# Side-chain preferences of a minibinder against NadR

An arginine projects from a helix of NadR, a transcription repressor from Bacillota, near an exposed strand edge and a hydrophobic patch. A 76-residue minibinder lays its sheet across this site. All structures and binding effects described here are computed, and none is measured.

Target sequence: MMSEERRRLLIEKLERSDTPIIGSELAELFDVTRQVIVQDIAIIRASGVPVIATSSGYTLKKQIANNRLLRTIVSKHDGFNRMEEELRIIVEYGGKIIDVIVEHPIYGEIVGVLNIETQADVDHFVSKIQNTAAKPLSILTHGDHIHTIEVPSEKIYQLILKELSDKDFID

Starting binder: DDDDDYDTRIFTYEFIKSNGIRIVIQVVIVIDEDGNGFADVDVFVYDGDDELFYYHYTKPIHNKKDIVELFKQLFQ

The predicted pose of the binder on its target:
Amino acid sequence: MMSEERRRLLIEKLERSDTPIIGSELAELFDVTRQVIVQDIAIIRASGVPVIATSSGYTLKKQIANNRLLRTIVSKHDGFNRMEEELRIIVEYGGKIIDVIVEHPIYGEIVGVLNIETQADVDHFVSKIQNTAAKPLSILTHGDHIHTIEVPSEKIYQLILKELSDKDFID
Amino acid sequence: DDDDDYDTRIFTYEFIKSNGIRIVIQVVIVIDEDGNGFADVDVFVYDGDDELFYYHYTKPIHNKKDIVELFKQLFQ
């Protein structure tokens, strides 16, 4: 099997799977080494396909609860305190923050996964991140953020947007 | 075993901070025959059993200085 065809089939496998697939399982499926799968995923990502790595393996799918909506927020804030405030507003209305896309001046587009749903989740995230001195965590405090959120209804989404606009998080 | 002509290096690092936060970084460097390529970076942040945060990005690599700068940005 040609490597380009293997990568196409790998994408198709991830697209059809409802759950993450571990790298060793993919290696066995395609009769290649684990290193080849890691290389394939890197090449696939470089081509623009947003494969997510988790502790349970690789996935392309975002899961949404029944009767809830996915919506996008484009916000700008400086510093950790503003990020914390935005998260709390979203969660207060019953929104869940699924992920963030950061346009970084050096790295370009960075895709992060958050899955923050409750005020307790925000407290845990903020207290741990704020109290951790690590260079890789600095991406959370820069520039424009695009959030994917899960909301109970369109009305709730509009209320979130209204408050974020009133507090100068969005235009 | 494949028709790809890449030199690939995989680095995995784990750090445990004094507050119990565990950070796992995987860096995959993929370079072609012409010396051009990219780095694929995954960063996992855990607190015990909880996955607090994860992100990834891809960065172009044109020379060894790009690799050195990447590692400084991740670890310095």
């Amino acid at each position: 099997m040609m490597s380009e065809e293997r990568r196409r089939l790998l994408i198709e496998k991830l697209e059809r799977s409802d759950t993450p697939i571990i790298g060793s399982e993919l290696a066995e499926l395609f009769d290649v080494t684990r290193q080849v799968i890691v290389q394939d995923i890197a090449i696939i990502r470089a081509s623009g396909v947003p494969v997510i790595a988790t502790s349970s393996g690789y996935t392309l799918k975002k899961q949404i609860a029944n009767n809830r909506l996915l919506r996008t927020i484009v916000s700008k804030h400086d510093g950790f305190n503003r990020m914390e405030e935005e998260l709390r507003i979203i969660v207060e209305y019953g929104g869940k923050i699924i992920d963030v896309i950061v346009e970084h001046p050096i790295y370009g587009e960075i895709v992060g996964v958050l899955n923050i749903e409750t005020q307790a989740d925000v407290d845990h995230f903020v207290s741990k991140i704020q109290n951790t001195a690590a260079k890789p965590l600095s991406i959370l405090t820069h520039g424009d953020h695009i959030h994917t959120i899960e909301v109970p209804s369109e009305k709730i989404y509009q209320l979130i947007l209204k408050e974020l606009s009133d507090k100068d998080f969005i235009d | 075993d494949d028709d790809d002509d890449y030199d690939t290096r995989i680095f995995t690092y784990e750090f445990i901070k004094s507050n119990g936060i565990r950070i796992v970084i995987q860096v995959v460097i993929v370079i072609d025959e012409d010396g051009n390529g990219f780095a694929d970076v995954d960063v996992f942040v855990y607190d015990g059993d909880d996955e607090l945060f994860y992100y990834h990005y891809t960065k172009p690599i044109h020379n060894k200085k790009d690799i050195v700068e990447l590692f400084k940005q991740l670890f310095q």

That arginine, target Arg45, forms salt bridges with binder Asp40 and Asp42, while binder strand 4 pairs with the target backbone at Val111 and Val113. Each design is compared with the parent sequence, the best so far, and its mutations are carried forward only where stated.

## 1. Lys17Tyr and Phe44Trp

Binder Lys17, on strand 1, touches target Thr132 and hydrogen-bonds to the Ala133 backbone. Binder Phe44, on strand 3, rests against target Ala53 and Thr54. If both mutations are introduced, binding is predicted to improve, and both are carried forward.

Tyr17 lies against target Thr132 and Ala134, and Trp44 hydrogen-bonds to the backbone of target Ala53. The indole NH, a donor that phenylalanine lacks, may contribute, but the two mutations are not separated here.

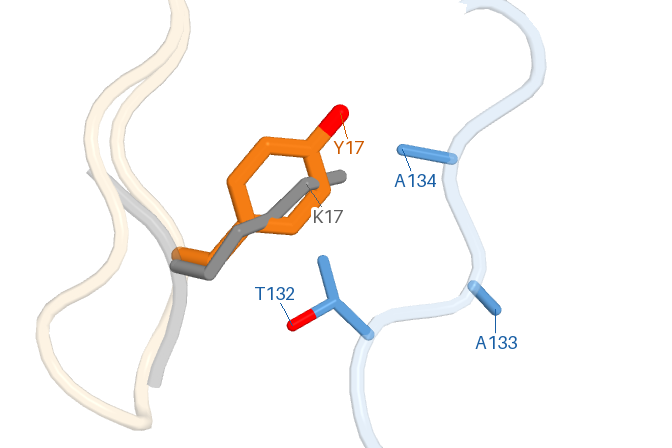
Lys17Tyr, with the old side chain gray, the new one orange, and target Thr132, Ala133 and Ala134 blue. Here and below, any dashes link polar atoms that lie close in one sampled model; the description keeps to bonds found in a majority of the models.

## 2. His56Ser

His56, on binder strand 4, contacts target Arg45 and Val111 and hydrogen-bonds to the Val51 backbone. Per the model, serine probably lowers affinity. Only the backbone pairing with target Val111 survives, suggesting that serine is too short to reach the other partners.

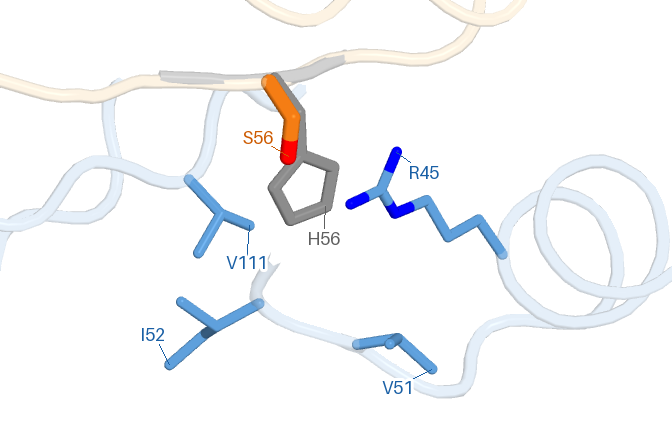
His56Ser beside target Arg45, Val51 and Val111.

## 3. Val30Phe and Tyr55Met

Binder Val30, on strand 2, grazes target Ala42. Binder Tyr55, on strand 4, sits among target Ile110, Pro136, Ile139 and Leu140, hydrogen-bonding to the proline backbone. Swapping in both mutations is expected to leave a far weaker binder.

Phe30 reaches target Gln39, Ala42 and Ile43, while Met55 loses the hydrogen bond and target Leu140. Either crowding against the helix or loss of the tyrosine ring could be responsible.

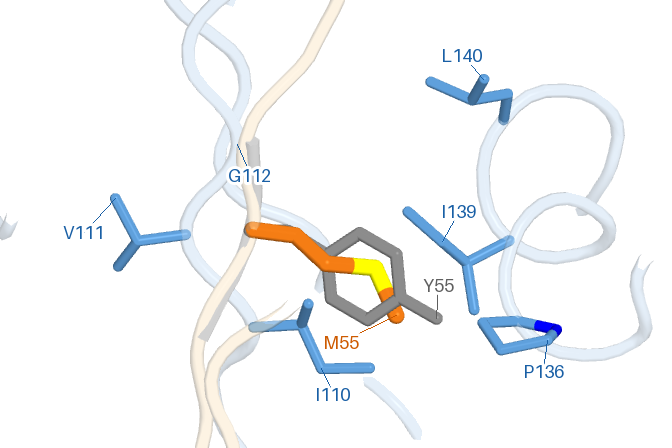
Tyr55Met among target Ile110, Pro136, Ile139 and Leu140.

## 4. Ile10Leu and Leu74Phe

On binder strand 1, Ile10 meets target Gln35 and Val38; on the binder helix, Leu74 brushes target Lys135 and Pro136. Versus the parent sequence, this variant is predicted to be the weaker binder. Leu10 keeps the same partners and Phe74 scarcely reaches target Pro136, so the contacts offer no clear explanation.

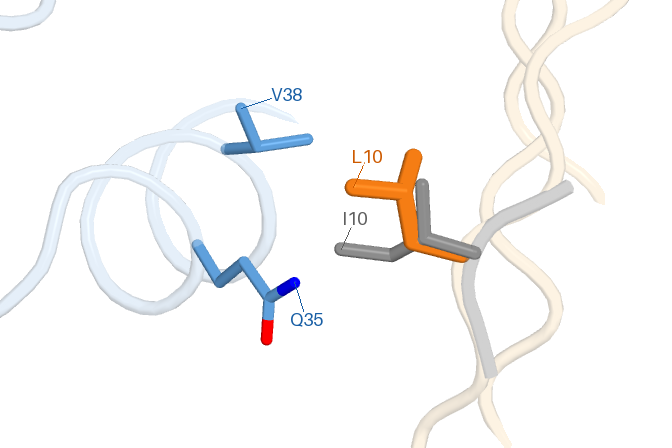
Ile10Leu beside target Gln35 and Val38.

## 5. Asp2Asn and Phe53Ile

Asp2, in the binder's N-terminal loop, touches target Met2. Binder Phe53, on strand 4, nestles among target Val113, Leu114, Phe125 and Leu140. Under these mutations, the modelled interface becomes far weaker.

The binder can no longer be placed reliably, so its new contacts are unknown. Isoleucine may fill the hydrophobic pocket poorly, although the loop mutation could share the blame.

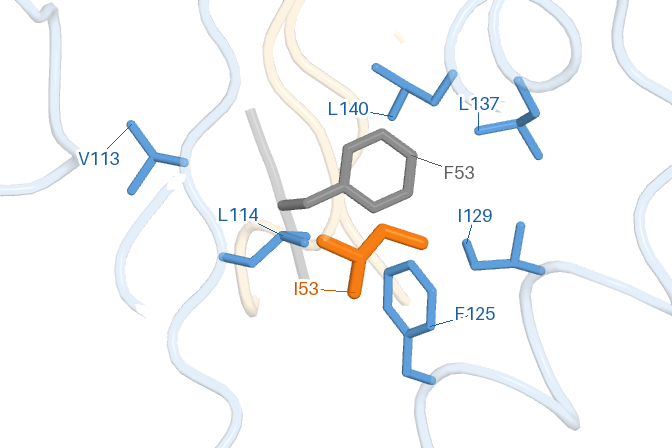
Phe53Ile, laid onto the parent's pose, near target Leu114, Phe125 and Leu140.

## 6. Tyr55Phe

This mutation removes the hydroxyl from binder Tyr55, which hydrogen-bonds to the backbone of target Pro136. If it is introduced, predicted binding stays about the same. Phe55 still contacts target Ile110, Pro136, Ile139 and Leu140, implying that packing matters more here than the hydrogen bond.

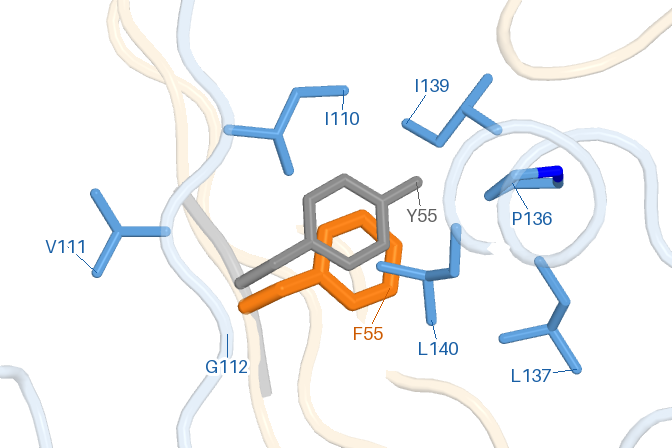
Tyr55Phe among target Ile110, Pro136, Ile139 and Leu140.

## 7. Trp44Leu

Binder Trp44 lies against target Ala53 and bonds to its backbone. Per the model, leucine probably lowers affinity sharply. Leu44 touches target Thr54 instead, and the likely cost is the loss of both a broad ring and a hydrogen-bond donor.

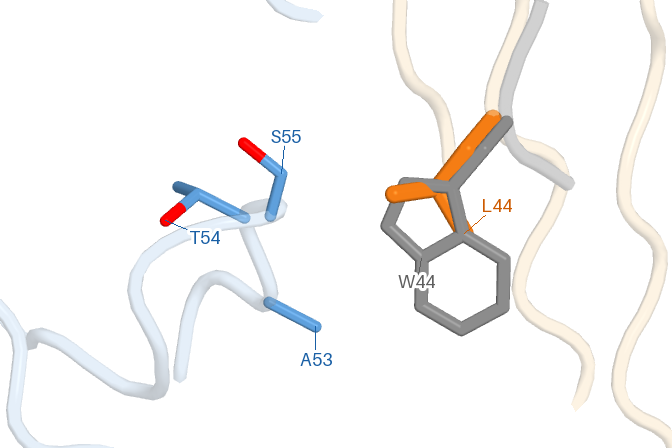
Trp44Leu beside target Ala53, Thr54 and Ser55.

## 8. Tyr17Lys and Thr58Ile

Binder Tyr17 contacts target Thr132 and Ala134, and Thr58, on binder strand 4, meets target Ala46. Swapping in this pair is expected to leave about as good a binder.

Lys17 keeps both partners and regains its bond to the target Ala133 backbone, while Ile58 shifts to target Arg45. Both positions may be tolerant, or the effects may cancel.

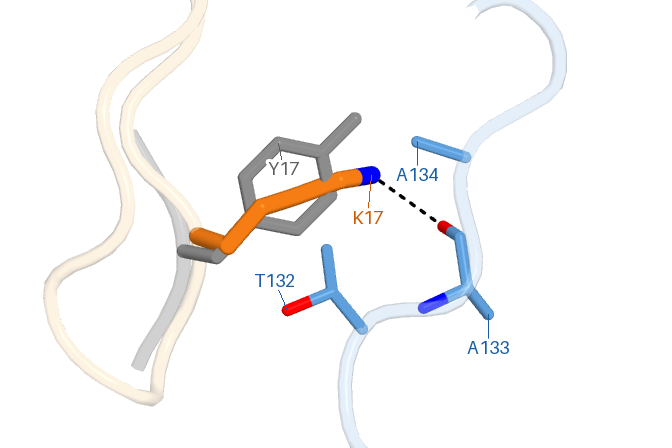
Tyr17Lys beside target Thr132, Ala133 and Ala134.

## 9. Phe38Gln

Phe38, on binder strand 3, covers Ala42, Ile43 and Ala46 of the target helix. Versus the parent sequence, the glutamine variant is predicted to be much the weaker binder. Gln38 retains only target Ala46, and a polar amide is presumably a poor cover for this nonpolar face.

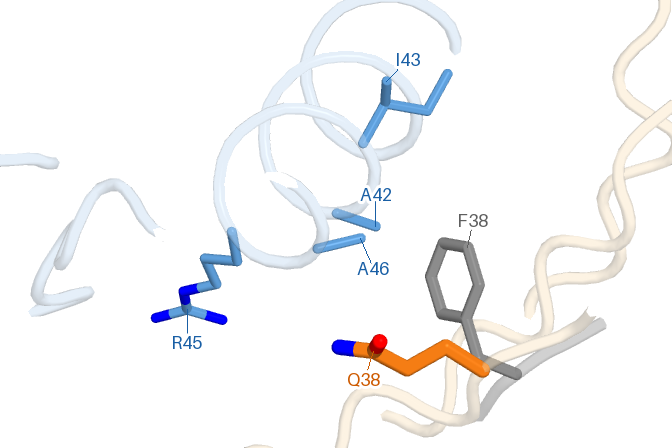
Phe38Gln against target Ala42, Ile43 and Ala46.

## 10. Leu74Lys

Binder Leu74 makes only glancing contact with target Lys135 and Pro136. With lysine in its place, the computed interface becomes weaker. Lys74 finds no lasting partner on the target. So small a change in contacts explains little, though repulsion from target Lys135 or poorer packing within the binder is possible.

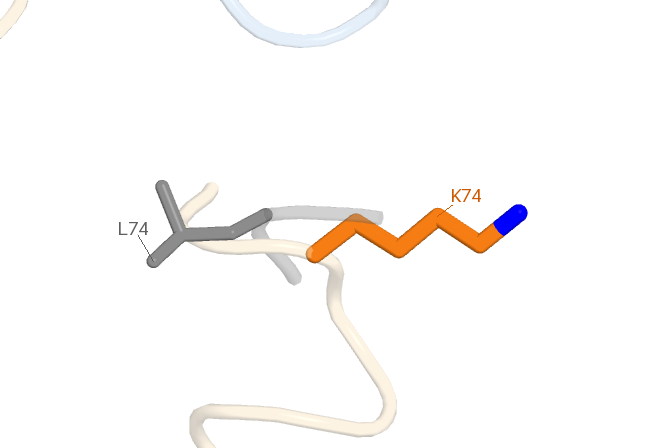
Leu74Lys, with no target residue close enough to draw.

## 11. Tyr57Phe

Tyr57, on binder strand 4, leans on target Tyr107 and Ile110. If phenylalanine is introduced, binding is predicted to improve, and the mutation joins the parent sequence. Phe57 keeps both partners. The hydroxyl makes no hydrogen bond to the target, so removing it may spare the cost of burying an unpaired polar group.

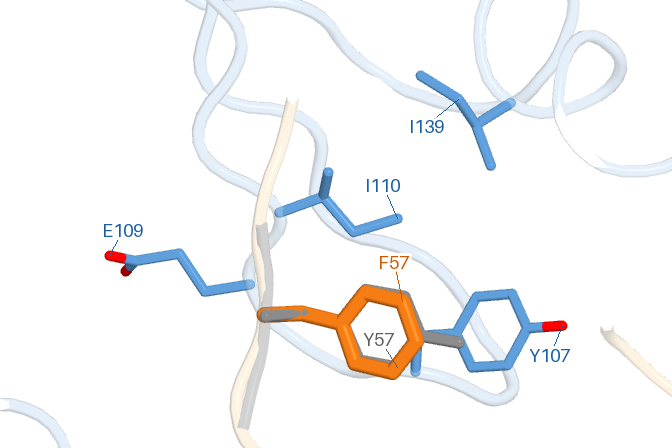
Tyr57Phe beside target Tyr107 and Ile110.

## 12. Tyr55Leu and His56Asn

Binder Tyr55 contacts target Ile110, Pro136 and Ile139, and its neighbour His56 meets target Arg45 and Val111. Per the model, this pair probably lowers affinity.

Leu55 touches target Ile110 and Leu140 but cannot bond to Pro136 as tyrosine does. Binder Asn56 keeps target Arg45 and the backbone pairing but loses its packing against Val111. Either smaller side chain could account for the decline.

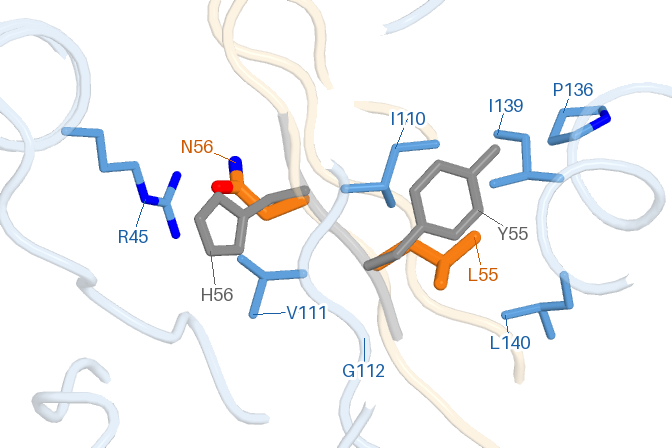
Tyr55Leu and His56Asn near target Arg45, Ile110, Val111 and Leu140.

## 13. Phe53Leu

Binder Phe53 now sits among target Leu114, Phe125, Ile139 and Leu140. Swapping in leucine is expected to leave a weaker binder. Leu53 reaches only target Leu140. Together with design 5, this suggests that the pocket needs the reach of a ring as well as hydrophobicity.

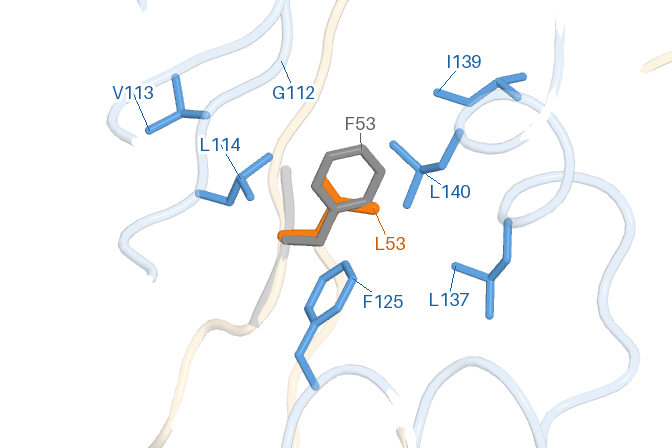
Phe53Leu among target Leu114, Phe125, Ile139 and Leu140.

## 14. Tyr55Leu and Thr58Ile

Binder Tyr55 lies against target Ile110, Pro136 and Ile139, and binder Thr58 against target Ala46. Versus the parent sequence, this variant is predicted to be the stronger binder, and both mutations are kept.

Leu55 contacts target Ile110 and Leu140, Ile58 meets target Arg45, and binder Phe53 exchanges target Ile139 for Ile129 and Leu137. Better hydrophobic packing is plausible, though neither mutation is isolated. The result also casts suspicion on His56Asn in design 12.

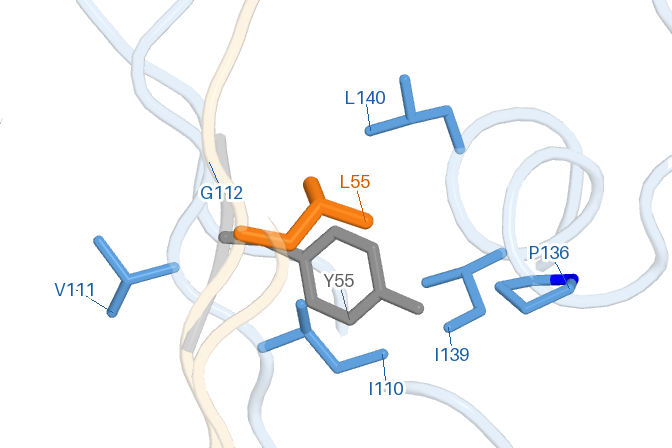
Tyr55Leu among target Ile110, Pro136, Ile139 and Leu140.

## 15. Asp47His and Leu52Met

Asp47, on binder strand 3, hydrogen-bonds to target His124 and forms a salt bridge with Lys128. Binder Leu52, on strand 4, touches both and target Phe125. Under these mutations, the modelled interface becomes far weaker.

Each new residue contacts only target Lys128. The lost polar bonds are a likely cause, but reduced packing may contribute.

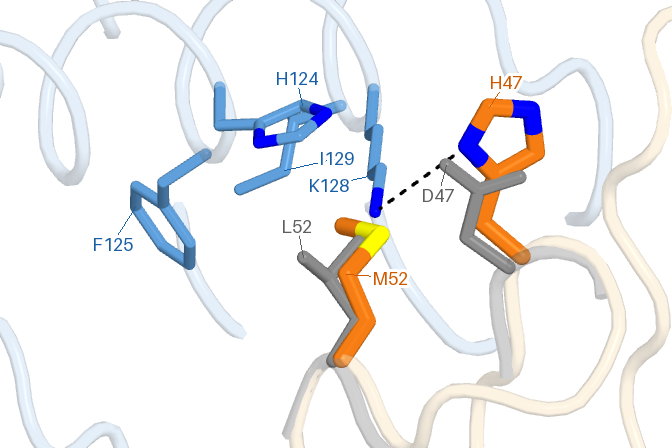
Asp47His and Leu52Met beside target His124, Phe125 and Lys128.

## 16. Gln26Lys and His56Asn

Gln26, on binder strand 2, skims target Val38, and binder His56 now hydrogen-bonds to target Arg45. If both mutations are introduced, binding is predicted to weaken greatly.

Lys26 brings a charged side chain against nonpolar target Val38, and Asn56 touches target Arg45 without bonding to it. Both may hurt, and every design replacing His56 has fared worse.

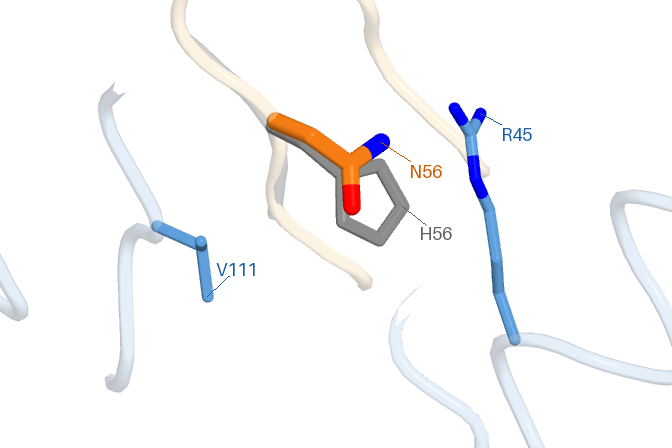
His56Asn beside target Arg45 and Val111.

## 17. Asp3Gln and Trp44Phe

Asp3, in the binder's N-terminal loop, touches target Met2 and hydrogen-bonds to Ser3, while binder Trp44 bonds to target Ala53. Per the model, these mutations probably reduce affinity.

Gln3 hardly reaches target Ser3, and Phe44 rests on target Ala53 without a hydrogen bond. Bonds lost at either site could explain the result.

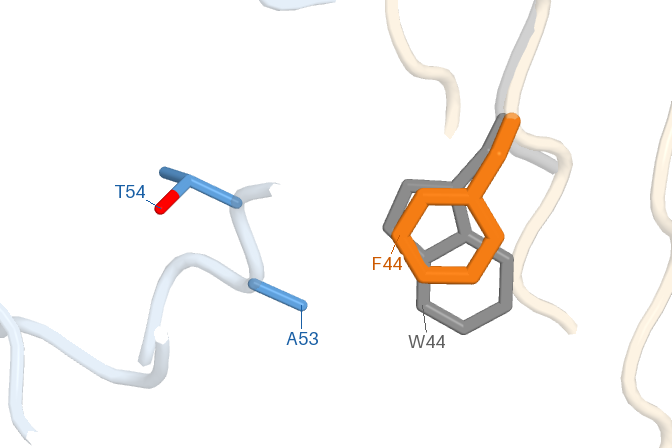
Trp44Phe beside target Ala53 and Thr54.

## 18. Asp3Arg and Tyr54Phe

Binder Asp3 bonds to target Ser3. Tyr54, on binder strand 4, contacts target Ile52 and Val113 and hydrogen-bonds to Arg45 and the Ala53 backbone. Swapping in both mutations is expected to leave a weaker binder.

Arg3 merely grazes target Ser3. Binder Phe54 preserves the strand pairing but loses both side-chain hydrogen bonds. The hydroxyl may therefore be useful, although the charge reversal confounds the comparison.

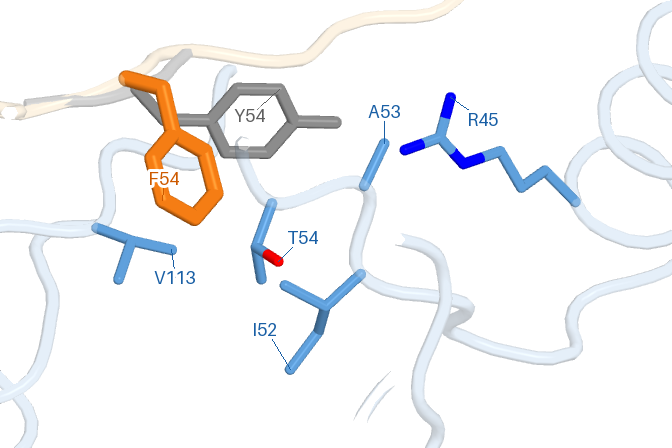
Tyr54Phe among target Arg45, Ile52, Ala53 and Val113.

## What NadR wants from a binder

The best is design 14, which carries Lys17Tyr, Phe44Trp, Tyr55Leu, Tyr57Phe and Thr58Ile. It is predicted to bind far better than the starting binder, through a confidently modelled interface.

Final binder: DDDDDYDTRIFTYEFIYSNGIRIVIQVVIVIDEDGNGFADVDVWVYDGDDELFYLHFIKPIHNKKDIVELFKQLFQ

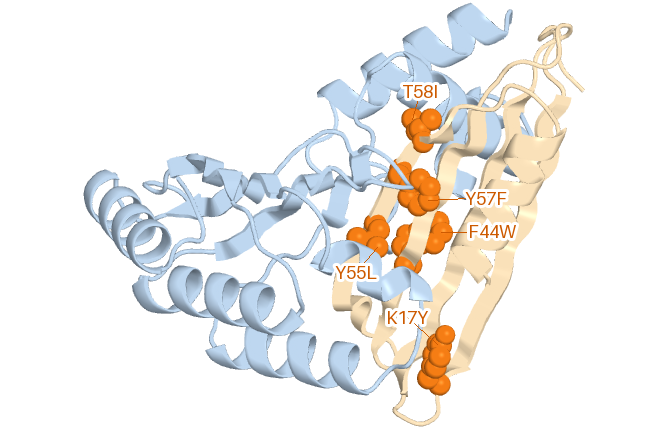
The final complex, with the target pale blue, the binder pale orange and the mutated side chains as orange spheres.

The predictions favor a binder strand paired with target Val111 and Val113, supported by well-fitted rings. Single mutations argue for binder Phe53 in the pocket by target Phe125, Phe38 over the nonpolar helix face, Trp44 at the target Ala53 backbone, His56 beside target Arg45, and Phe57 against target Tyr107. Binder Leu55 and Ile58 are favored as a pair, while position 17 appears to accept lysine or tyrosine.

Paired mutations suggest, less firmly, keeping binder Asp3, Asp47, Leu52 and Tyr54. The salt bridges from binder Asp40 and Asp42 to target Arg45 persist but are untested. The predictions disfavor aliphatic replacements at binder positions 44 and 53, a polar residue at 38, a smaller one at 56 and lysine at 74.